Scientist: The target is an Sm domain-containing protein from Candidatus Marsarchaeota: MKGEKAKVESPTKYIKNALNTQVLVRLKDGSQFVGKLINYDSVMNLILVESKEVDQNGNPQVNLGKVLIRGSNIIFVKVG

The starting antibody Fv, with its heavy chain (HC) and light chain (LC) each numbered sequentially, is: VH: QITLKESGPTLVKPTQTLTLTCTFSGFSLSHTRKHISWIRQPPGKALEWLASISWSGVKRYNPSLKSRLTVTKDTSKNQVVLTMTNMDPVDTATYYCARTEEGALTYWGQGTLVTVSS VL: DIQMTQSPSSLSTSVGDRVTITCRASQDVRNLLAWYQQKPGKAPKLLIYDATSLQSGVASRFSGSGSGTDFTFTISSLQPEDVATYFCQQYFSIPWTFGQGTKLEIK

Computed backbone of the complex, before any changes:
């Protein structure tokens, strides 16, 4: 998340509005996941369902089902 | 103890295909959910990331080299294989495999020098 | 691609001196930056990750600072065994890219 962008919504409201929608999550190790966000906490741990690991172009490659993503490993969450 | 080792030819001719194998021990990709990356270093020059393969089999490539690279894994042998087509003298470099730990490259093989010349 | 530019290219200094090497990213990479040491004929060794975190087993004289685009690597008191090339690497976006390196020598 870059600090140079114009302020729109608080991070908590942003992620709350994404509940039960598909999100894209990129981790520090370069892995990316798409899945339906069903839960989060105050340190941005996420639970995704119907999740898939995607390649660098966003194309689904591997079905993973339910995954827990640790907030400390997240580079960004893309909603919509 | 975690180790990685690169193996393959040290001399290839221009236009030939290079195949390198990274054999690792002391961990399982699936249990640790780690990635193996290939990196090269031309003599006296900067390191260049080539490709990575995740524990789940998802592949990533440097866009500048994507058309020439294929990375695969053989989980039964703890091996990751890099194939690079149409080799040229500018591809002369030491090739490393390394394990990615939360983005950083924590464990490296010794590297193998591949010379491309006629 | 995010370019990583190191300064200086080479440095010659004395045992006990403080060493400072800088790395500038062409784009904001947040804190997703690592520093490596590479001795001749050897594979790189990770020293610092996430810009400031010391890798396990690495001597405390090594440190890193900075965020965004400007990063600094420091050796607080140079030791003879620190003769090596040092380089940074960003892992914010693919392709992951490395600095060209700084060759450190002892006078």
């Amino acid at each position: 998340m870059k600090g140079e962008k114009a302020k729109v919504e608080s991070p908590t409201k942003y992620i709350k509005n994404a509940l039960n929608t598909q999100v894209l999550v990129r981790l520090k190790d370069g892995s990316q996941f798409v899945g339906k966000l069903i839960n989060y906490d105050s340190v941005m741990n996420l639970i995704l369902v119907e999740s898939k690991e995607v390649d660098q172009n966003g194309n689904p490659q591997v079905n993973l089902g339910k995954v827990l993503i640790r907030g400390s490993n997240i580079i960004f969450v893309k909603v919509g | 103890q975690i180790t990685l080792k690169e193996s393959g030819p040290t001399l290839v001719k221009p236009t030939q295909t290079l195949t390198l194998t990274c054999t690792f021990s002391g961990f399982s990709l699936s249990h640790t959910r780690k990635h193996i990356s290939w990196i090269r270093q031309p003599p006296g020059k900067a390191l260049e990331w080539l490709a990575s393969i995740s524990w789940s089999g998802v592949k990533r490539y440097n866009p500048s080299l994507k058309s020439r690279l294929t990375v695969t894994k053989d989980t039964s042998k703890n091996q990751v294989v890099l194939t690079m087509t149409n080799m040229d003298p500018v591809d002369t470099a030491t090739y490393y495999c390394a394990r990615t730990e939360e983005g950083a490259l924590t464990y490296w093989g010794q590297g193998t020098l591949v010379t491309v010349s006629s | 691609d995010i370019q990583m530019t190191q300064s200086p290219s080479s440095l010659s200094t004395s045992v006990g001196d403080r060493v400072t090497i800088t790395c500038r990213a062409s784009q904001d990479v947040r804190n997703l930056l690592a520093w490596y040491q590479q001795k001749p004929g050897k594979a790189p060794k990770l020293l610092i990750y996430d810009a400031t975190s010391l890798q396990s087993g690495v001597a405390s004289r090594f440190s890193g600072s900075g965020s965004g685009t400007d990063f600094t690597f420091t050796i607080s008191s140079l030791q003879p065994e620190d003769v090596a090339t040092y380089f940074c690497q960003q892992y914010f976006s693919i392709p992951w890219t490395f600095g060209q390196g700084t060759k450190l020598e002892i006078k």

Colleague: All structures here are modelled, so every effect on binding is a prediction rather than a measurement.

Scientist: What does the first step, HC H35N in CDR-H1, do?

Colleague: Predicted affinity is higher. The histidine hydrogen-bonds to target D29 and rests against both D29 and S31. Asparagine keeps the bond to D29 and adds one to S31, so the smaller amide seems better placed for these polar side chains. This variant becomes the running best.

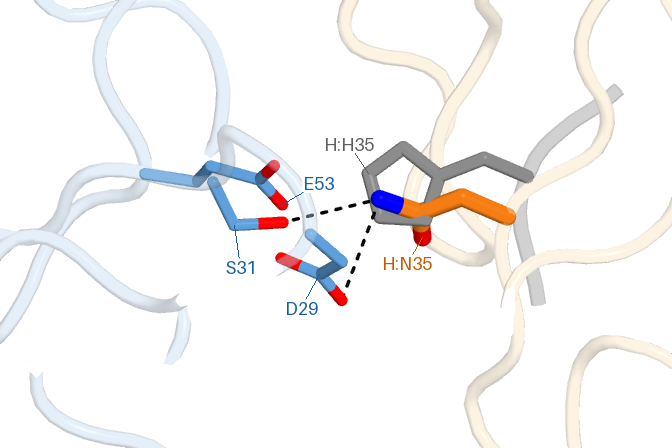
HC H35N beside target D29, S31 and E53, with the old side chain gray, the new one orange and target residues blue. Only one of the repeated predictions is pictured each time, with dashes for its possible hydrogen bonds; some don't hold up in repeat predictions, and the text doesn't count them.

Scientist: And LC L32Y, in CDR-L1?

Colleague: Computed binding goes down sharply. Leucine lies against target K28 and I75, whereas the tyrosine variant cannot be placed reliably on the target. The ring may be too bulky for that spot.

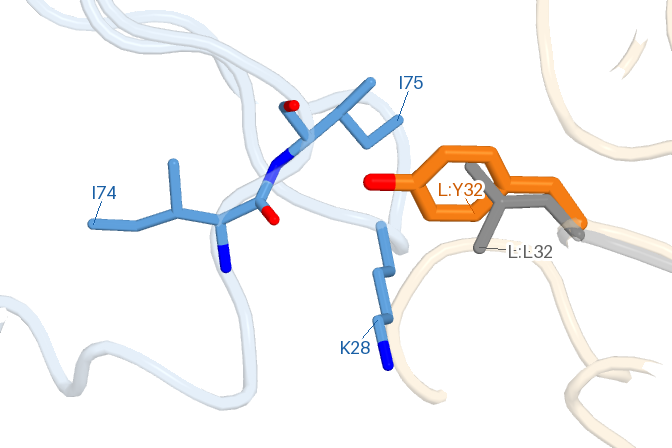
LC L32Y laid onto the earlier design's pose, near target K28, I74 and I75.

Scientist: What about HC V58T together with LC L33V?

Colleague: The pair is predicted to destabilize the complex greatly. HC V58, in CDR-H2, nestles among target E53, D55, Q61 and V62, while LC L33 has no lasting target contact. The variant has no dependable binding geometry. Threonine's hydroxyl may be unwelcome where a methyl group sat, but the mutations' effects cannot be separated.

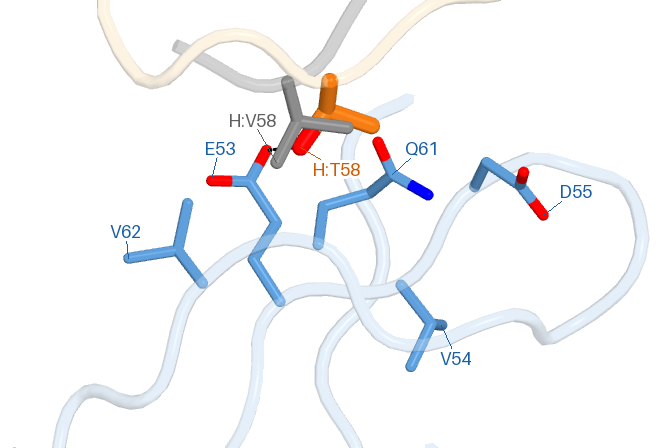
HC V58T among target E53, V54, D55, Q61 and V62.

Scientist: How does HC V58Y fare on its own?

Colleague: Predicted affinity is far lower. Valine's close fit gives way to an uncertain arrangement of the complex, which suggests that this patch of the target cannot accommodate a large aromatic ring.

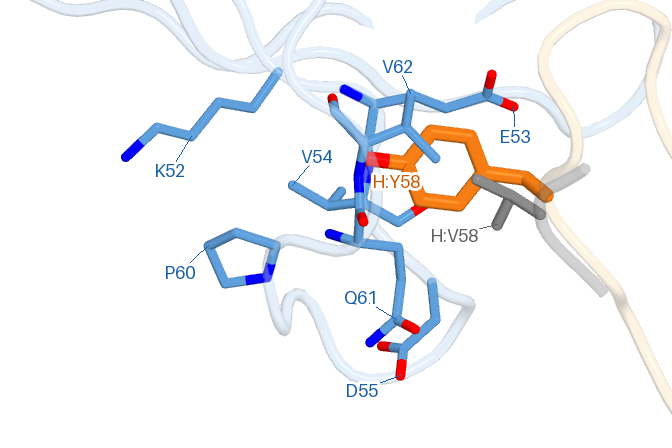
HC V58Y superimposed on the earlier design's pose, with target residues including E53, D55, Q61 and V62.

Scientist: What happens with HC N35R?

Colleague: It is predicted to be strongly deleterious. Asparagine bonds to target D29 and S31, but with arginine the model is too uncertain to assign contacts. A positive charge could complement D29, so length is a plausible problem.

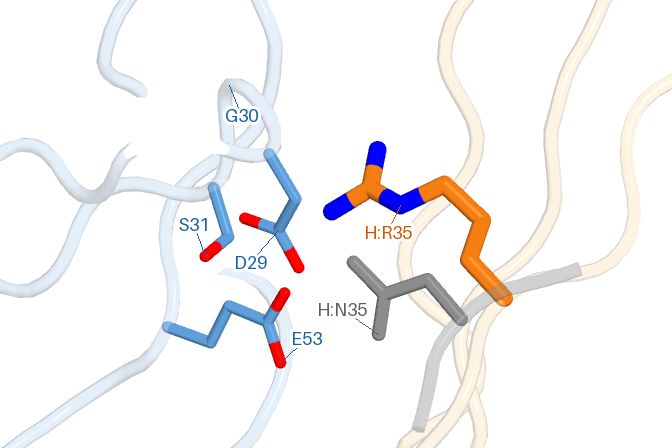
HC N35R near target D29, G30, S31 and E53.

Scientist: And lysine there, HC N35K?

Colleague: Computed binding falls steeply as well. No trustworthy structure shows what replaces the bonds to target D29 and S31. Both long, positive side chains appear poorly suited to this site, and the running best keeps asparagine.

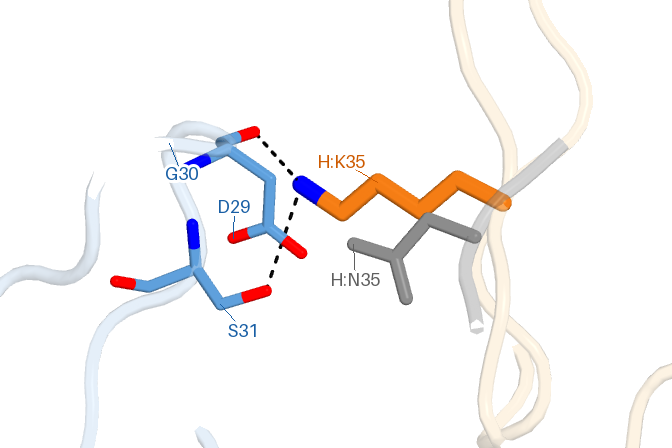
HC N35K near target D29, G30 and S31.

Scientist: What comes of HC T106A with LC I94N?

Colleague: Together they are predicted to boost binding, and both are carried forward. HC position 106, in CDR-H3, has no persistent target contact before or after. In CDR-L3, LC I94 grazes target Q56, and asparagine brushes both R26 and Q56.

Meanwhile HC R60 gains a hydrogen bond to the backbone of target D29, but gives up its contact with target S31, its salt bridge to E53 and its bond to the V54 backbone. These shifts do not clearly explain the gain, and neither mutation can take the credit alone.

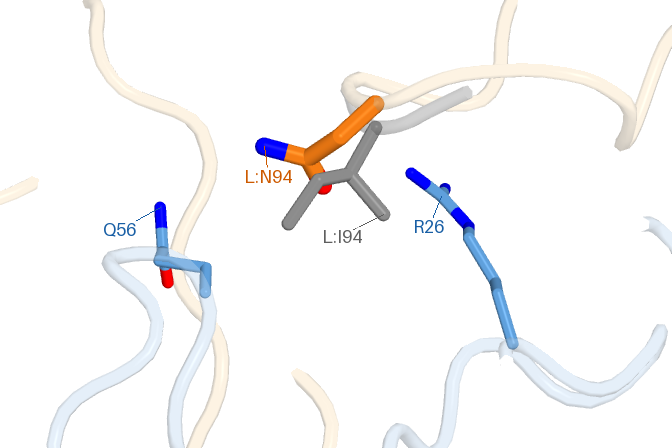
LC I94N beside target R26 and Q56.

Scientist: On that background, what does HC V58L do?

Colleague: It is predicted to diminish binding severely. Valine still sits against target E53, D55, Q61 and V62, while leucine leaves the binding mode unresolved. Since both are hydrophobic, valine's smaller size or its branching close to the backbone probably matters.

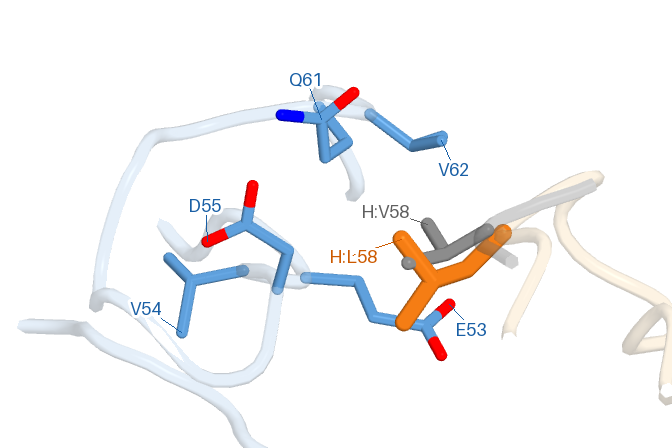
HC V58L among target E53, V54, D55, Q61 and V62.

Scientist: How about HC S56I with LC F92L?

Colleague: Predicted affinity is much lower. HC S56 hydrogen-bonds to target E53 and touches V62, and LC F92 leans on target I75. The variant has no reliable placement. Isoleucine lacks serine's hydroxyl and leucine lacks phenylalanine's broad ring, so either or both could be responsible.

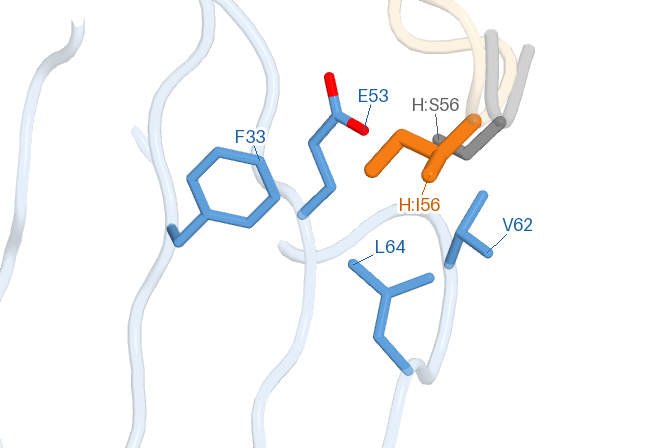
HC S56I laid onto the earlier design's pose, near target F33, E53, V62 and L64.

Scientist: What does LC N94D do?

Colleague: It is predicted to stabilize the complex. Where asparagine only skims target R26 and Q56, aspartate forms a salt bridge with R26 and a hydrogen bond to Q56. The backbone of LC F92 also regains a bond to target R26 seen in the starting design. The likely advantage is a complementary charge with almost no change in size. This is the new running best.

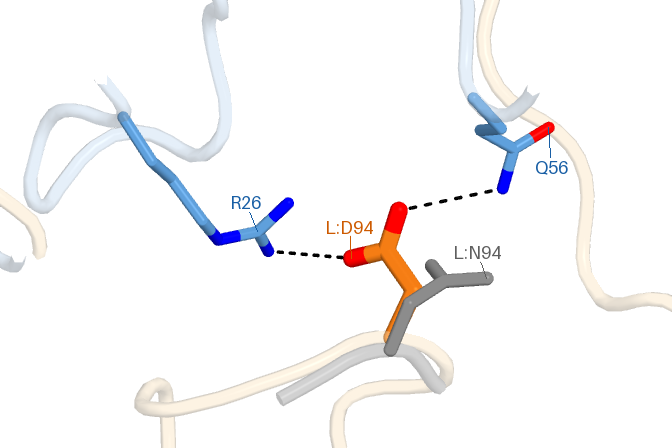
LC N94D beside target R26 and Q56.

Scientist: And HC V58H?

Colleague: Computed binding goes far down. Valine's contacts with target E53, D55, Q61 and V62 have no clear replacement, because the modelled complex is uncertain. Histidine is larger and more polar, so the result fits a preference for a compact, nonpolar side chain.

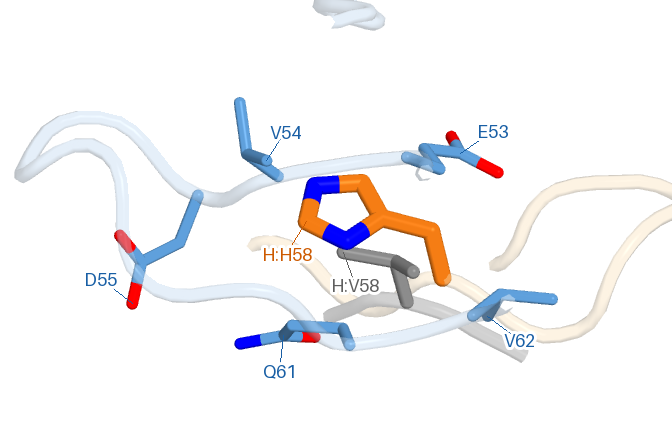
HC V58H among target E53, V54, D55, Q61 and V62.

Scientist: What about HC S54N/V58N, both in CDR-H2?

Colleague: That step is predicted to be highly deleterious. HC N54 bonds to target E53, as serine does. HC N58 bonds to target E53 and the V54 backbone and touches E53 and Q61, but lacks valine's contacts with D55 and V62.

Elsewhere, HC N35 trades its bond to target S31 for one to the D29 backbone, HC E102 settles against target N73, and LC F92 loses its bond to target R26. The new hydrogen bonds apparently do not repay the lost fit, though neither mutation is tested alone.

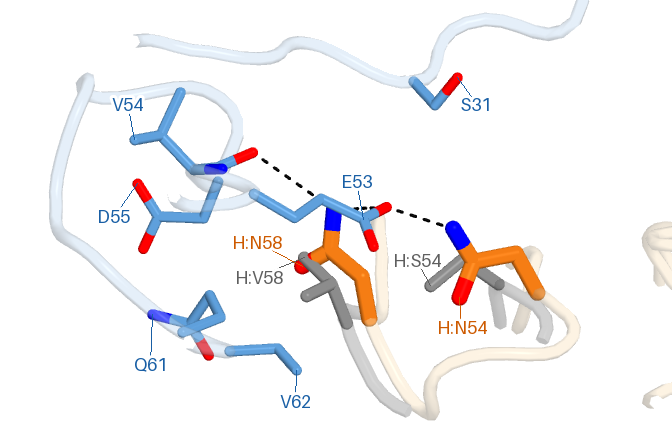
HC S54N/V58N with target S31, E53, V54, D55, Q61 and V62.

Scientist: How does HC E102D with LC S93V compare?

Colleague: The combination is predicted to be neutral. HC E102, in CDR-H3, lightly touches target K28, R70 and N73, and aspartate still grazes K28 and N73. LC position 93 only brushes target R26 with either side chain. The running best is unchanged.

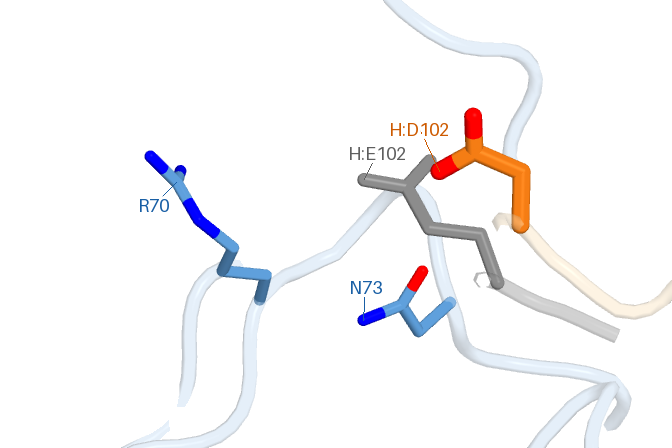
HC E102D near target R70 and N73.

Scientist: And HC E102H?

Colleague: Predicted affinity stays about level, so it is not kept. Of glutamate's faint contacts, histidine retains only the one with target K28. The negative charge here seems to contribute little.

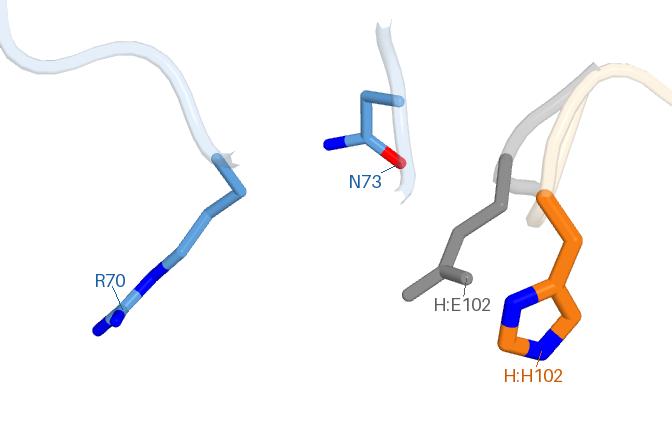
HC E102H near target R70 and N73.

Scientist: What does LC S93M change?

Colleague: Computed binding hardly moves, and serine stays. Methionine makes the same glancing contact with target R26, suggesting that its extra length finds little to engage.

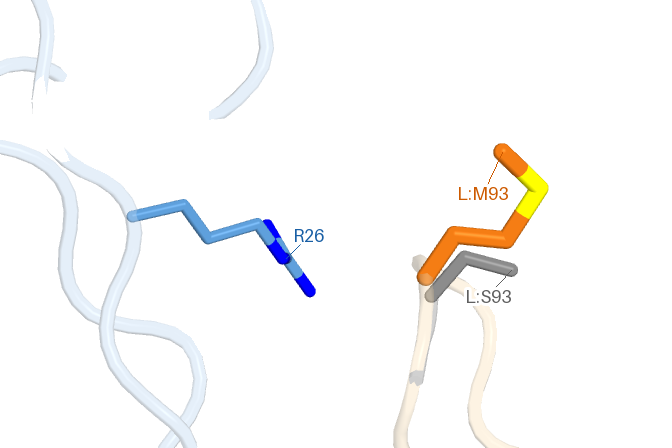
LC S93M beside target R26.

Scientist: What about LC D50Y, in CDR-L2?

Colleague: It is predicted to diminish binding greatly. Aspartate forms a salt bridge with target K28, whereas tyrosine merely lies against it. The bonds from HC N35 to target S31 and from LC D94 to target Q56 also disappear. Surface contact seems a poor substitute for the charge pair.

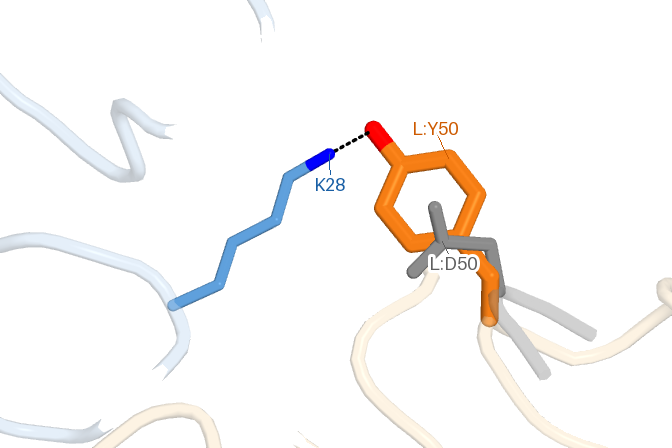
LC D50Y beside target K28.

Scientist: How does HC N35R fare on the current running best?

Colleague: Predicted affinity is again far lower. This time the contacts are visible: arginine forms salt bridges with target D29 and E53, bonds to S31 and presses against D29 and S31, while HC E102 gains contact with target N73. These look favorable and do not explain the drop. Fitting a long, charged group in asparagine's place may cost more than they return.

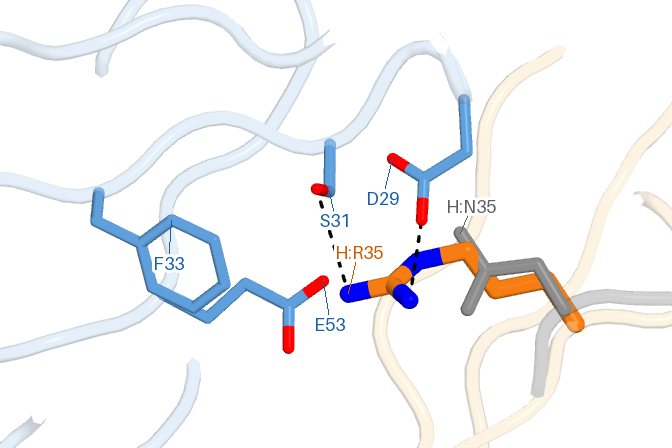
HC N35R with target D29, S31, F33 and E53.

Scientist: And HC E102D by itself?

Colleague: It is predicted to be neutral and is not adopted. The shorter acid still skims target K28 and N73 but no longer reaches R70, a contact that appears dispensable.

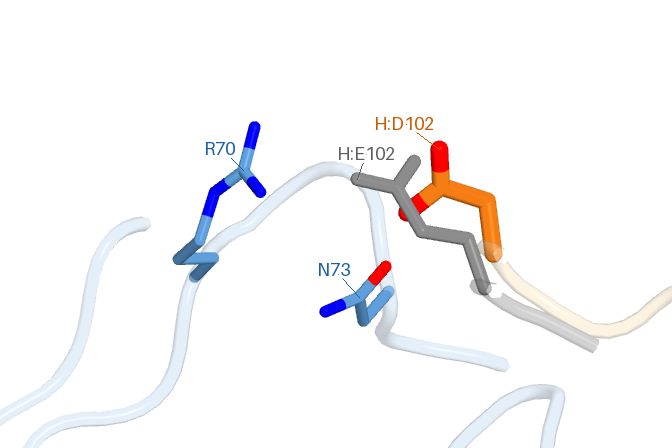
HC E102D alongside target R70 and N73.

Scientist: Which design ranks highest overall?

Colleague: The one carrying HC H35N/T106A and LC I94D, whose predicted affinity is far higher than the starting design's and whose interface is modelled with confidence. Its sequence is: VH: QITLKESGPTLVKPTQTLTLTCTFSGFSLSHTRKNISWIRQPPGKALEWLASISWSGVKRYNPSLKSRLTVTKDTSKNQVVLTMTNMDPVDTATYYCARTEEGALAYWGQGTLVTVSS VL: DIQMTQSPSSLSTSVGDRVTITCRASQDVRNLLAWYQQKPGKAPKLLIYDATSLQSGVASRFSGSGSGTDFTFTISSLQPEDVATYFCQQYFSDPWTFGQGTKLEIK

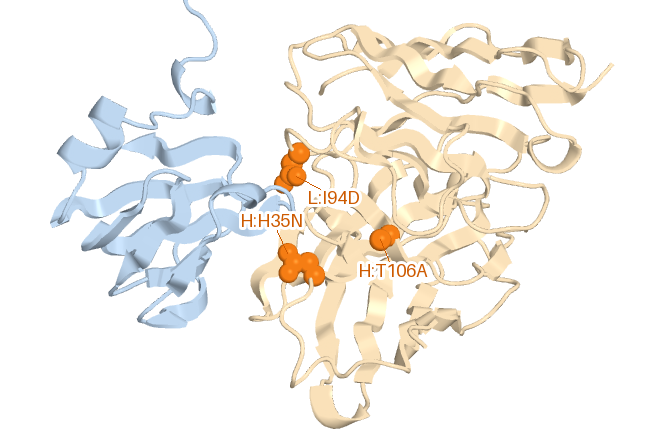
The whole final complex, with the target pale blue, the binder pale orange and side chains that differ from the start as orange spheres.

Scientist: So what does this target want from a binder?

Colleague: The predictions favor a compact, neutral amide at HC 35 for target D29 and S31, and valine at HC 58 against target E53, D55, Q61 and V62. They favor aspartates at LC 50 and LC 94, paired with target K28 and R26 respectively, and leucine over tyrosine at LC 32, against target K28 and I75.

The best model also has HC S54 and S56 bonding to target E53, and LC F92 resting on target I75, although these change only in paired mutations. HC 102 and LC 93 tolerate the substitutions tried without predicted gain.

The predictions argue against long, positive side chains at HC 35, tyrosine at LC 32 or LC 50, and larger residues at HC 58, probably along with polar ones. At HC 35 and 58, a close fit appears to matter more than extra hydrogen bonds or salt bridges.